# Substitutions in an antibody Fv against a Bacillaceae DUF771 domain-containing protein

Target, possibly one domain of the full protein: MSKVWWSMQDLKERTGYSEDWLKENILLHPRYRQMLDLENGGFVYYPERKGERWCFIASQMEEFLQKHFRDIFTKKGDTHANQKPLVR

Starting Fv: VH: QVQLVQSGAEVKKPGSSVKVSCKASGGTAKYFVISWVRQAPGQGLEYLGWILVVIGLPKYNEKFKGRVTITADKSTSTAYMELSSLRSEDTAVYYCARLDVSVVGDDSLQYWGQGTMVTVSS VL: DVVMTQSPLSLPVTLGQPASISCRSSQSLVDGNGINYLYWFQQRPGQSPRRLIYKGSNRVSGVPDRFSGSGSGTDFTLKISRVEAEDVGVYYCMQSMKSPPTFGQGTKLEIK

The predicted pose of the binder on its target:
């Protein structure tokens, strides 16, 4: 991986999830929204006006996903082993 | 040992523009944001916008939309703030401040420049 | 924009006595993890602001332990347990929960 920046499309390809899923469960989620924002020392550029695009610092986003994988994809807390997805 | 050094004081006429520089040096963070904040004489602090220096990606306070332009020179780690159509109420000290990017959002280090006095008078 | 209201705006204090500065926001500053995006800055006469407290209660390295921040949600307090001559200046709270970041009006601390 040599990109310095990811677009939303890059994030979708890397994770296999839709933009709406990524927004609901990560990017706009109350647990992550402020900490991810570049304005607060995070690594995500949040578009605010028409024509602006999402931008992610690739190395930082990769590390975040790896560190928070379990919390993001199993946050409901249900102990239903057969429902665990097979990932990576 | 992060340092932020700003350009010198400026006296400007109404209707003109000013461009203030902020050179960042030191520190170990690969990515950082330079924010611009101003303080009119005897007044509080007002946020103008920021830029992610390495990428040159800015964001603005909508109050200043159309008058403020924030840019960066990645090779010199220098950010610039240009304010156009100057008015007397733009007389202020203009500060830059640095915020380092962190994976966990650990906003533990923030550094300020020395300030640049911009005086707008006829 | 989020309105930040400081109280008092002028604070004369006797050396060695405690000081307390209140900051109230028009909206909650706490996120889903319980982190408050509230900061305290000190501006000594003729100097640039410096950050004292980040994320509600965390003291920046090198800031004396007589400074402490507390509060959550919409109400925050900066306390100085024993005011020293070097503490003279203006203190600002700032929020970064909502863009754009906004500051309180400032509290001028003076020695009686």
């Amino acid at each position: 991986m040599s990109k310095v920046w990811w677009s939303m499309q890059d994030l979708k390809e890397r994770t296999g999830y839709s933009e709406d899923w990524l927004k609901e469960n990560i990017l706009l989620h109350p647990r992550y929204r402020q900490m991810l924002d570049l304005e607060n020392g995070g690594f995500v550029y949040y578009p605010e006006r028409k024509g602006e695009r999402w931008c992610f610092i690739a190395s930082q986003m990769e590390e975040f996903l790896q560190k928070h994988f379990r919390d993001i994809f199993t946050k409901k807390g249900d102990t239903h082993a057969n429902q665990k997805p097979l990932v990576r | 040992q992060v340092q932020l050094v700003q350009s010198g004081a400026e006296v400007k006429k109404p209707g003109s523009s000013v461009k203030v520089s902020c050179k960042a040096s030191g520190g170990t963070a690969k990515y950082f944001v330079i924010s611009w904040v101003r303080q009119a004489p005897g007044q509080g602090l007002e946020y103008l916008g920021w830029i992610l220096v390495v990428i040159g990606l800015p964001k603005y306070n909508e109050k200043f939309k159309g008058r403020v332009t924030i840019t960066a020179d990645k090779s010199t780690s220098t950010a610039y703030m240009e304010l156009s159509s100057l008015r007397s109420e733009d007389t202020a000290v203009y500060y830059c401040a640095r915020l380092d990017v962190s994976v966990v959002g650990d906003d533990s280090l923030q550094y300020w420049g020395q300030g640049t006095m911009v005086t707008v008078s006829s | 924009d989020v309105v930040m209201t400081q109280s008092p705006l002028s604070l004369p204090v006797t050396l060695g006595q405690p000081a307390s500065i209140s900051c109230r926001s028009s909206q909650s500053l706490v996120d889903g993890n319980g982190i408050n995006y509230l900061y305290w800055f000190q501006q000594r006469p003729g100097q640039s602001p410096r950050r004292l407290i980040y994320k509600g209660s965390n003291r920046v390295s090198g800031v004396p332990d007589r400074f402490s921040g507390s509060g959550s949600g919409t109400d925050f307090t900066l306390k100085i347990s024993r005011v020293e001559a070097e503490d003279v200046g203006v203190y600002y709270c700032m929020q970064s929960m909502k863009s754009p970041p906004t500051f309180g009006q400032g509290t001028k601390l003076e020695i009686k």

Binder residues carry H: for the heavy chain or L: for the light chain, and target residues have no prefix. Numbering is sequential along each chain. All structures and outcomes are model predictions, untested by experiment.

The site centres on the target loop from L38 to R49. CDR-H2 covers L38, Y45, W5 and C55, beside salt bridges from H:K59 to E48 and H:E62 to R49. CDR-H3 reaches from N40 and G41 across F43 and I57 to the helix bearing E63 and F64. The light chain meets P30, R31, Q34, E39 and N40. The starting Fv is the first lead, and each round modifies the current lead.

## Round 1: L:G32S and L:N33G

L:G32 makes a backbone hydrogen bond with P30, while L:N33 rests against R31 and bonds to its backbone. Predicted binding is much weaker, and the variant cannot be placed reliably on the target. Removing the asparagine side chain and shifting the glycine may reshape this turn.

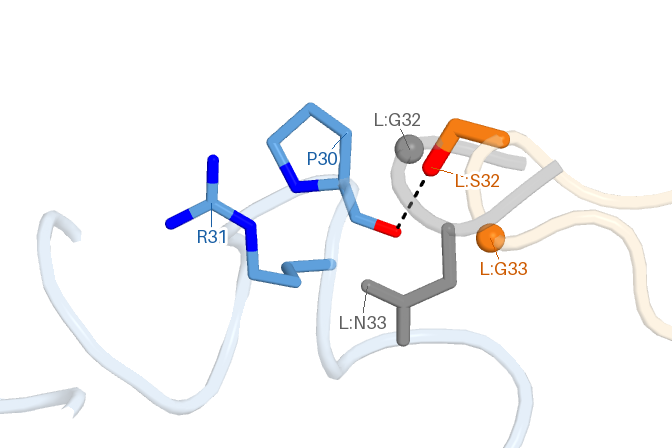
L:G32S and L:N33G beside P30 and R31, with old side chains gray, new ones orange and target residues blue. Here and below, any dashes link polar atoms that lie close in one sampled model; the description keeps to bonds found in a majority of the models.

## Round 2: H:Y31F and H:V103G

H:Y31 lies against V4 and I57, and H:V103 against E63 and F64. The pair gives much weaker predicted binding and no dependable structure. Glycine probably leaves F64 uncovered and loosens CDR-H3, although the lost tyrosine hydroxyl may also matter.

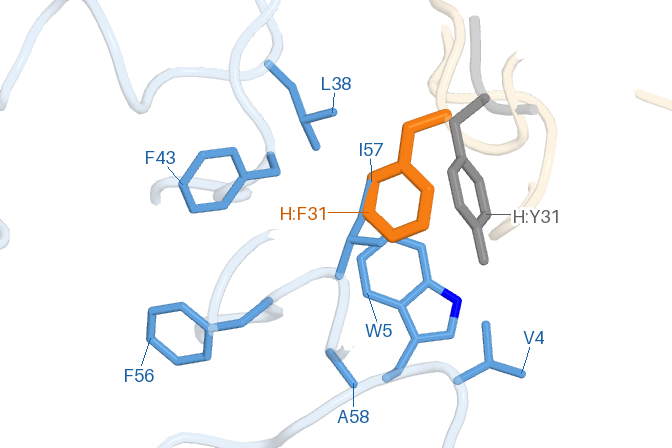
H:Y31F, overlaid on the earlier pose, near V4, W5, F43 and I57.

## Round 3: H:L57R, H:D107E and L:S96N

H:L57 contacts Y45 and C55, H:D107 grazes N40, and L:S96 hydrogen-bonds to N40 through both backbone and side chain. Predicted binding becomes far weaker, leaving the new contacts uncertain. Arginine brings charge to a nonpolar patch, and asparagine may be too long to preserve serine's bonds.

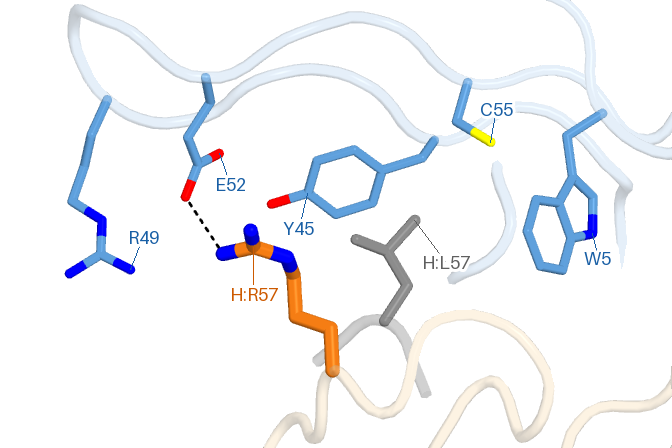
H:L57R with W5, Y45, R49, E52 and C55.

## Round 4: H:P58Y and L:G32A

Both original residues bond through their backbones, H:P58 to Y45 and L:G32 to P30. Binding is predicted to be much weaker, with no settled pose. Proline restricts the backbone and glycine permits unusual angles, so either replacement could misalign a bond.

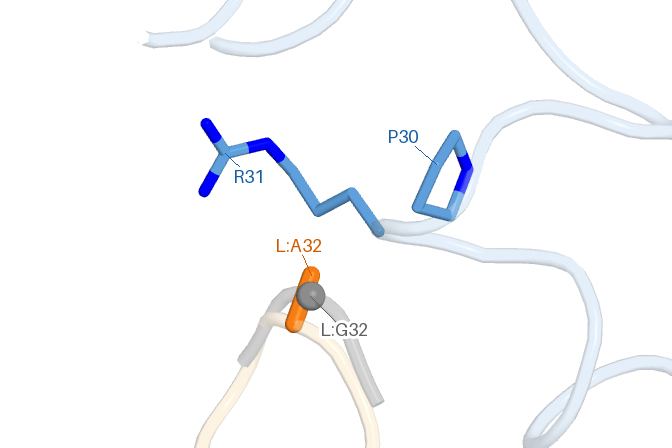
L:G32A next to P30 and R31.

## Round 5: H:I55R and H:V103A

H:I55 covers W5, and H:V103 sits against E63 and F64. The result is far weaker predicted binding. No trustworthy pose emerges, but both substitutions remove a branched hydrophobic group from an aromatic neighbour, a plausible cost.

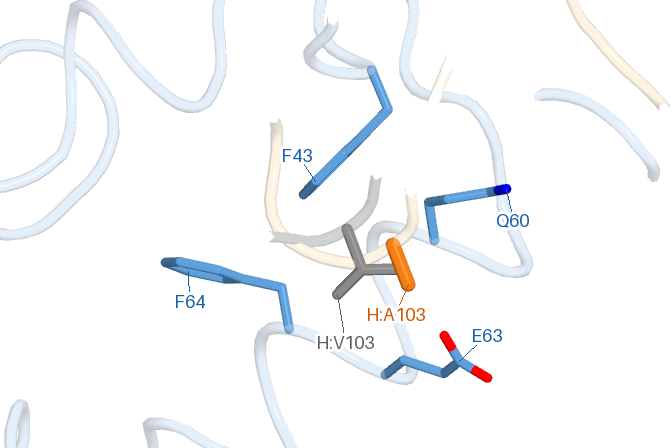
H:V103A among F43, Q60, E63 and F64.

## Round 6: H:L57K, H:D100E and L:M97F

H:L57 touches Y45 and C55, H:D100 only brushes G41, and L:M97 lies along Q34. Predicted binding is much weaker, and the interface is unresolved. Lysine may suit the leucine site poorly, and a rigid ring may not fit where flexible methionine does.

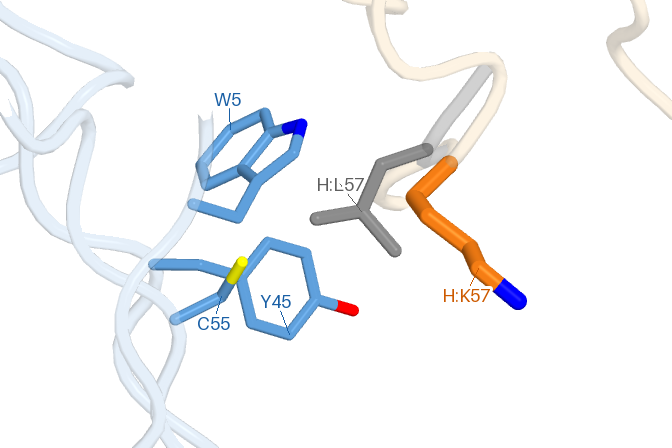
H:L57K, overlaid on the earlier pose, near W5, Y45 and C55.

## Round 7: H:V33Y, H:W50R and H:L57V

H:V33 just reaches L38. H:W50 spans L38, E39 and Y45 and hydrogen-bonds to E39, while H:L57 meets Y45 and C55. The variant has far weaker predicted binding and no reliable placement. Although arginine could pair with E39, losing the indole and shortening the leucine probably strips cover from Y45.

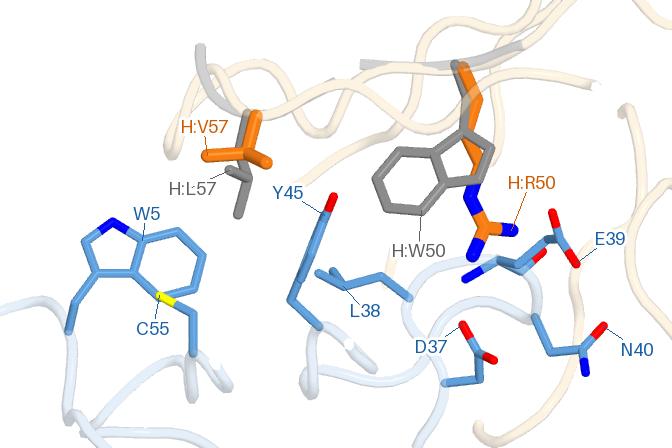
H:W50R and H:L57V, overlaid on the earlier pose, near L38, E39, Y45 and C55.

## Round 8: H:Y31W, H:L52F and H:G105Y

H:Y31 contacts V4 and I57, H:L52 contacts W5 and L38, and H:G105 skims M35, N40 and G41. Predicted binding is much weaker, so the starting Fv remains the current lead. Every replacement is larger, which suggests crowding, but there is no firm pose in which to locate it.

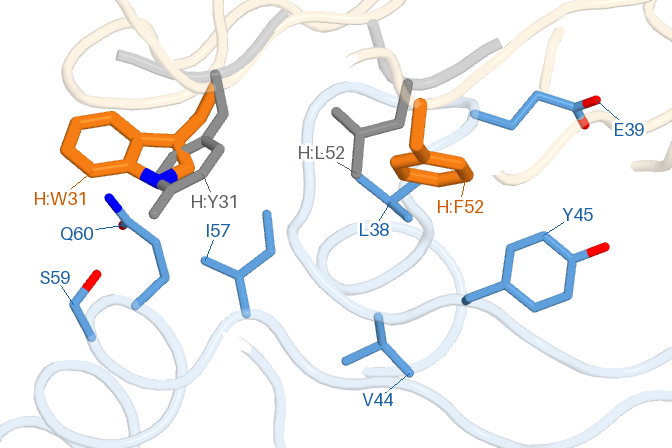
H:Y31W and H:L52F, overlaid on the earlier pose, near L38, Y45, I57 and Q60.

## Round 9: H:V33I and H:V104N

Both valines make marginal contact, H:V33 with L38 and H:V104 with M35. Predicted binding is stronger, and this variant becomes the current lead. H:I33 now sits against L38, while H:N104 lightly touches target residues M35, K67 and H68. The extra methyl group may fill a gap, and an amide may suit the polar helix edge, but their contributions are not separated.

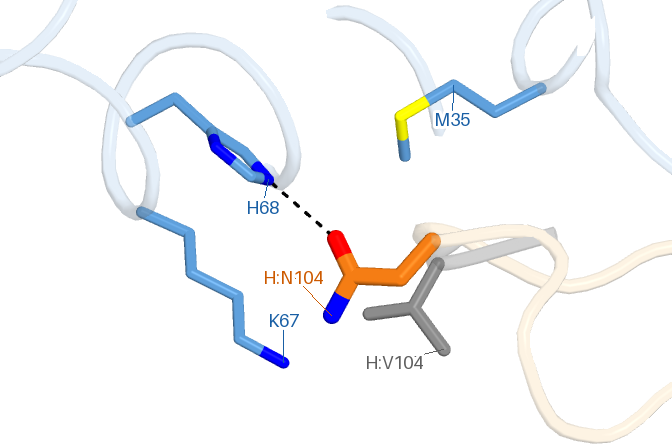
H:V104N beside target M35, K67 and H68.

## Round 10: H:Y31F and L:G32S

H:Y31 rests on V4 and I57, and L:G32 shares a backbone hydrogen bond with P30. Together the substitutions make predicted binding much weaker. H:F31 keeps the same partners, and L:S32 touches P30 and bonds to the backbones of P30 and R31.

Elsewhere, H:L99 loses its packing against N40, L:N33 its packing against R31, and L:S96 its backbone bond to N40. Serine may gain local contacts at the price of shifting its neighbours, though H:Y31F could share the blame.

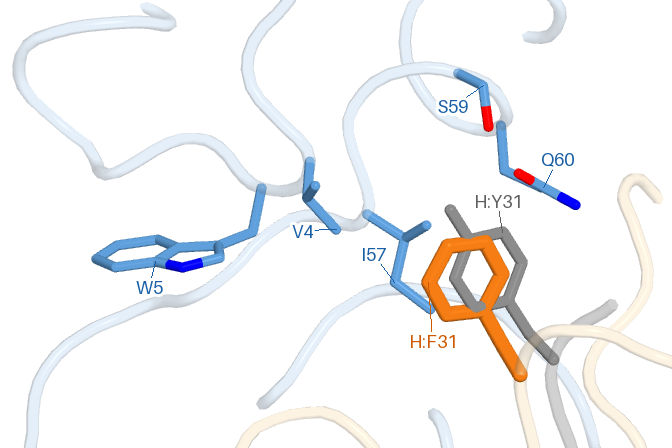
H:Y31F with V4, W5, I57, S59 and Q60.

## Round 11: H:K30E, H:L109E and L:P101K

H:K30 and H:L109 have no persistent target contact, whereas L:P101 touches E39. Predicted binding is weaker. The glutamates stay off the target, and L:K101 keeps the E39 contact while adding a bond to its backbone. H:K59 gains a salt bridge to E52 and H:N104 a hydrogen bond to K67, but H:W50 loses its bond to E39. These mixed changes do not explain the decline.

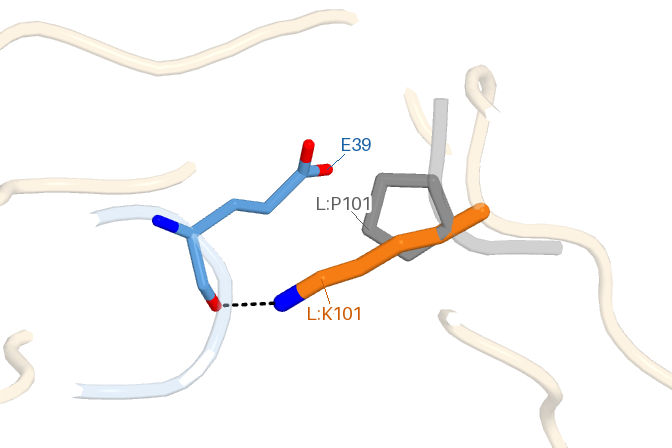
L:P101K next to E39.

## Round 12: H:G105Y, L:G32D and L:M97L

H:G105 grazes M35, L:G32 bonds to the P30 backbone, and L:M97 contacts Q34. Much weaker predicted binding follows, without a credible pose. The glycines may occupy places where a side chain crowds the target or strains the loop.

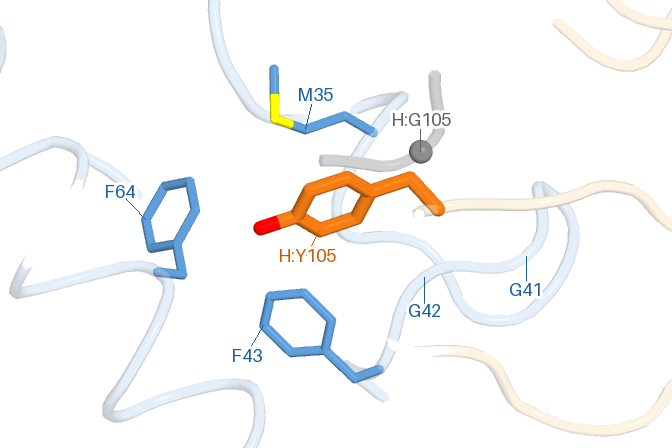
H:G105Y near M35, G41, G42, F43 and F64.

## Round 13: H:K30R and H:I33V

H:K30 makes no lasting contact, and H:I33, here returned to valine, lies against L38. Binding is predicted to be weaker. H:R30 finds no partner, H:V33 still meets L38, and L:M97 gains a backbone bond to Q34. The contacts give no clear cause, although a better fit for isoleucine would agree with round 9.

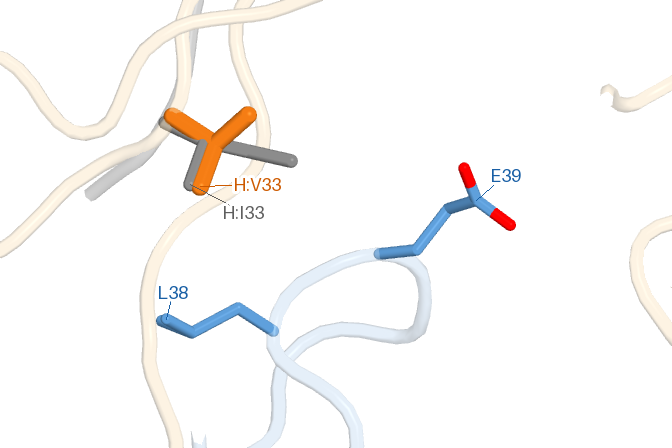
H:I33V beside L38 and E39.

## Round 14: H:I33L and L:Y37R

H:I33 contacts L38, while L:Y37 lies across Q34 and N40 and bonds to the M35 backbone. Predicted binding is far weaker, and the arrangement of the complex is uncertain. Arginine probably cannot reproduce the fit of the tyrosine ring, and leucine's different branching may add to the loss.

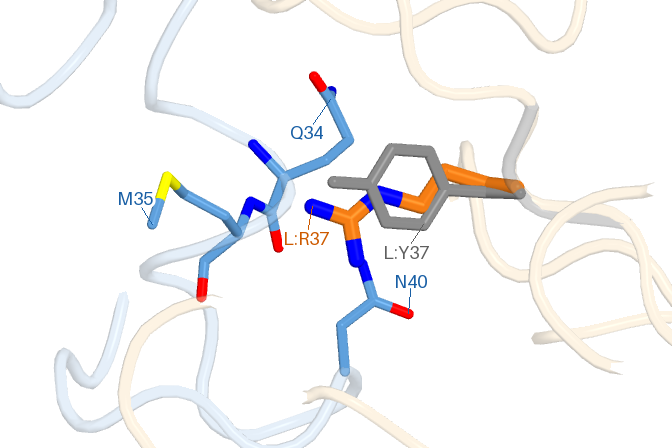
L:Y37R, overlaid on the earlier pose, near Q34, M35 and N40.

## Round 15: H:K59I and H:N104D

H:K59 runs along Y45 and E48, bonds to the Y46 backbone and forms a salt bridge with E48. H:N104 brushes target M35, K67 and H68. This pair yields much weaker predicted binding and no dependable pose. Isoleucine can make neither of lysine's polar interactions, a loss that likely outweighs any attraction between aspartate and K67.

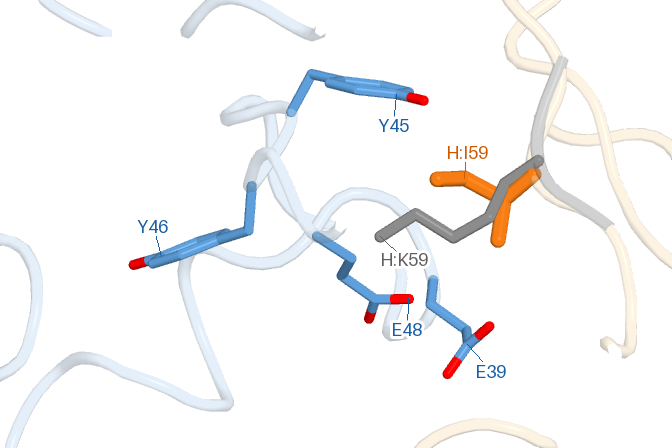
H:K59I, overlaid on the earlier pose, near E39, Y45, Y46 and E48.

## Round 16: H:A29S, H:K30E and L:P101K

Neither H:A29 nor H:K30 steadily touches the target, and L:P101 contacts E39. Predicted binding is stronger, so the variant replaces the round 9 design as the current lead. H:S29 and H:E30 remain without partners, while L:K101 lies against E39 and bonds to its backbone.

H:K59 gains a salt bridge to E52, L:M97 gains a backbone bond to Q34, and H:K65 no longer sits close to the like-charged R49. These changes may outweigh the lost H:W50 bond to E39 and the lost H:K59 packing against E48. Round 11 differs only in carrying H:L109E instead of H:A29S, so positions outside the contact surface appear to tip the balance.

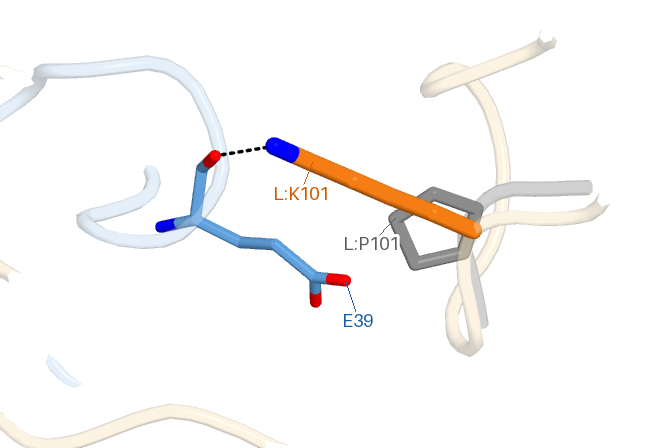
L:P101K with target E39.

## Round 17: H:L109E and H:Q110E

H:L109 and H:Q110 lie in CDR-H3 without sustained target contact. The pair makes predicted binding stronger and is carried forward. Neither glutamate engages the target, but H:V101 gains contact with Q60 and H:K59 loses its bridge to E52. An indirect effect on loop position or overall charge is possible. H:L109E also appears in the weaker variant of round 11, so it cannot be called favorable on its own.

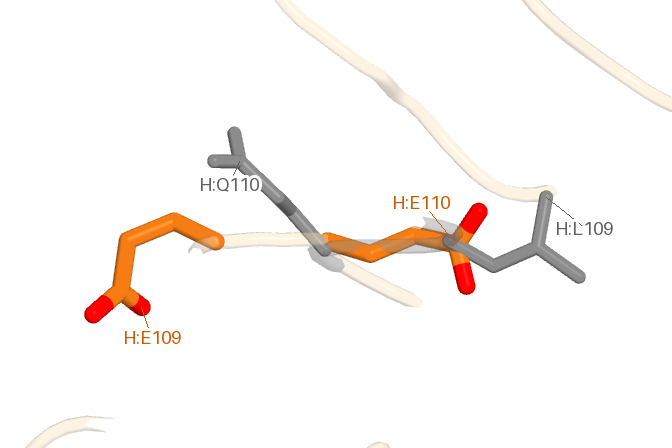
H:L109E and H:Q110E, with the previous binder overlaid on the new pose and no target residue near enough to draw.

## The resulting design

The round 17 variant is the best overall, with much stronger predicted binding than the starting Fv and a confidently modelled interface. It carries H:A29S, H:K30E, H:V33I, H:V104N, H:L109E, H:Q110E and L:P101K.

Final Fv: VH: QVQLVQSGAEVKKPGSSVKVSCKASGGTSEYFIISWVRQAPGQGLEYLGWILVVIGLPKYNEKFKGRVTITADKSTSTAYMELSSLRSEDTAVYYCARLDVSVNGDDSEEYWGQGTMVTVSS VL: DVVMTQSPLSLPVTLGQPASISCRSSQSLVDGNGINYLYWFQQRPGQSPRRLIYKGSNRVSGVPDRFSGSGSGTDFTLKISRVEAEDVGVYYCMQSMKSPKTFGQGTKLEIK

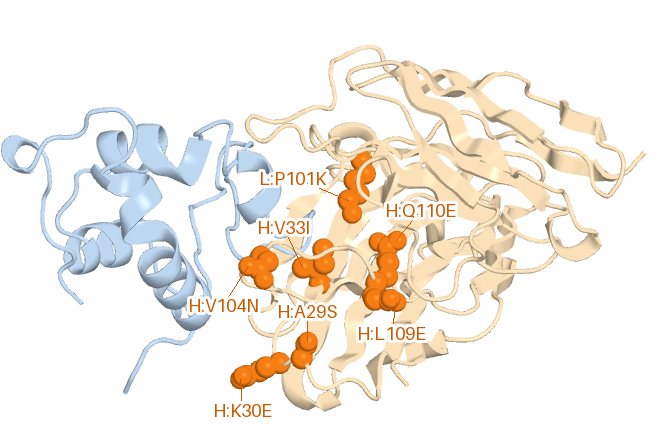
The final complex, with the target pale blue, the binder pale orange and side chains that differ from the start as orange spheres.

## What the predictions favor

The predictions favor close-fitting hydrophobic cover from the heavy chain. H:I33, H:W50 and H:L52 surround L38, H:I55 covers W5, and H:L57 meets Y45 and C55. H:Y31 lies on V4 and I57, with H:V101 on F43 and H:V103 on F64.

Polar contacts border this surface. The preferred design places H:K59 and L:K101 by the acidic E48 and E39, H:E62 by R49, and the neutral amide of H:N104 in a hydrogen bond with K67. The small L:S96 and aromatic L:Y37 hold N40, and L:N33 holds R31. Backbone bonds join L:G32 to P30, H:P58 to Y45 and H:S102 to G41.

Disfavored variants replace L:G32, put positive charge at H:W50, H:I55, H:L57 or L:Y37, shrink H:V103, add a ring at H:G105, or remove the amine of H:K59. Because every round combines substitutions, these are cautions about likely causes. The predicted gains come from preserving the central contacts while adjusting the side chains around them.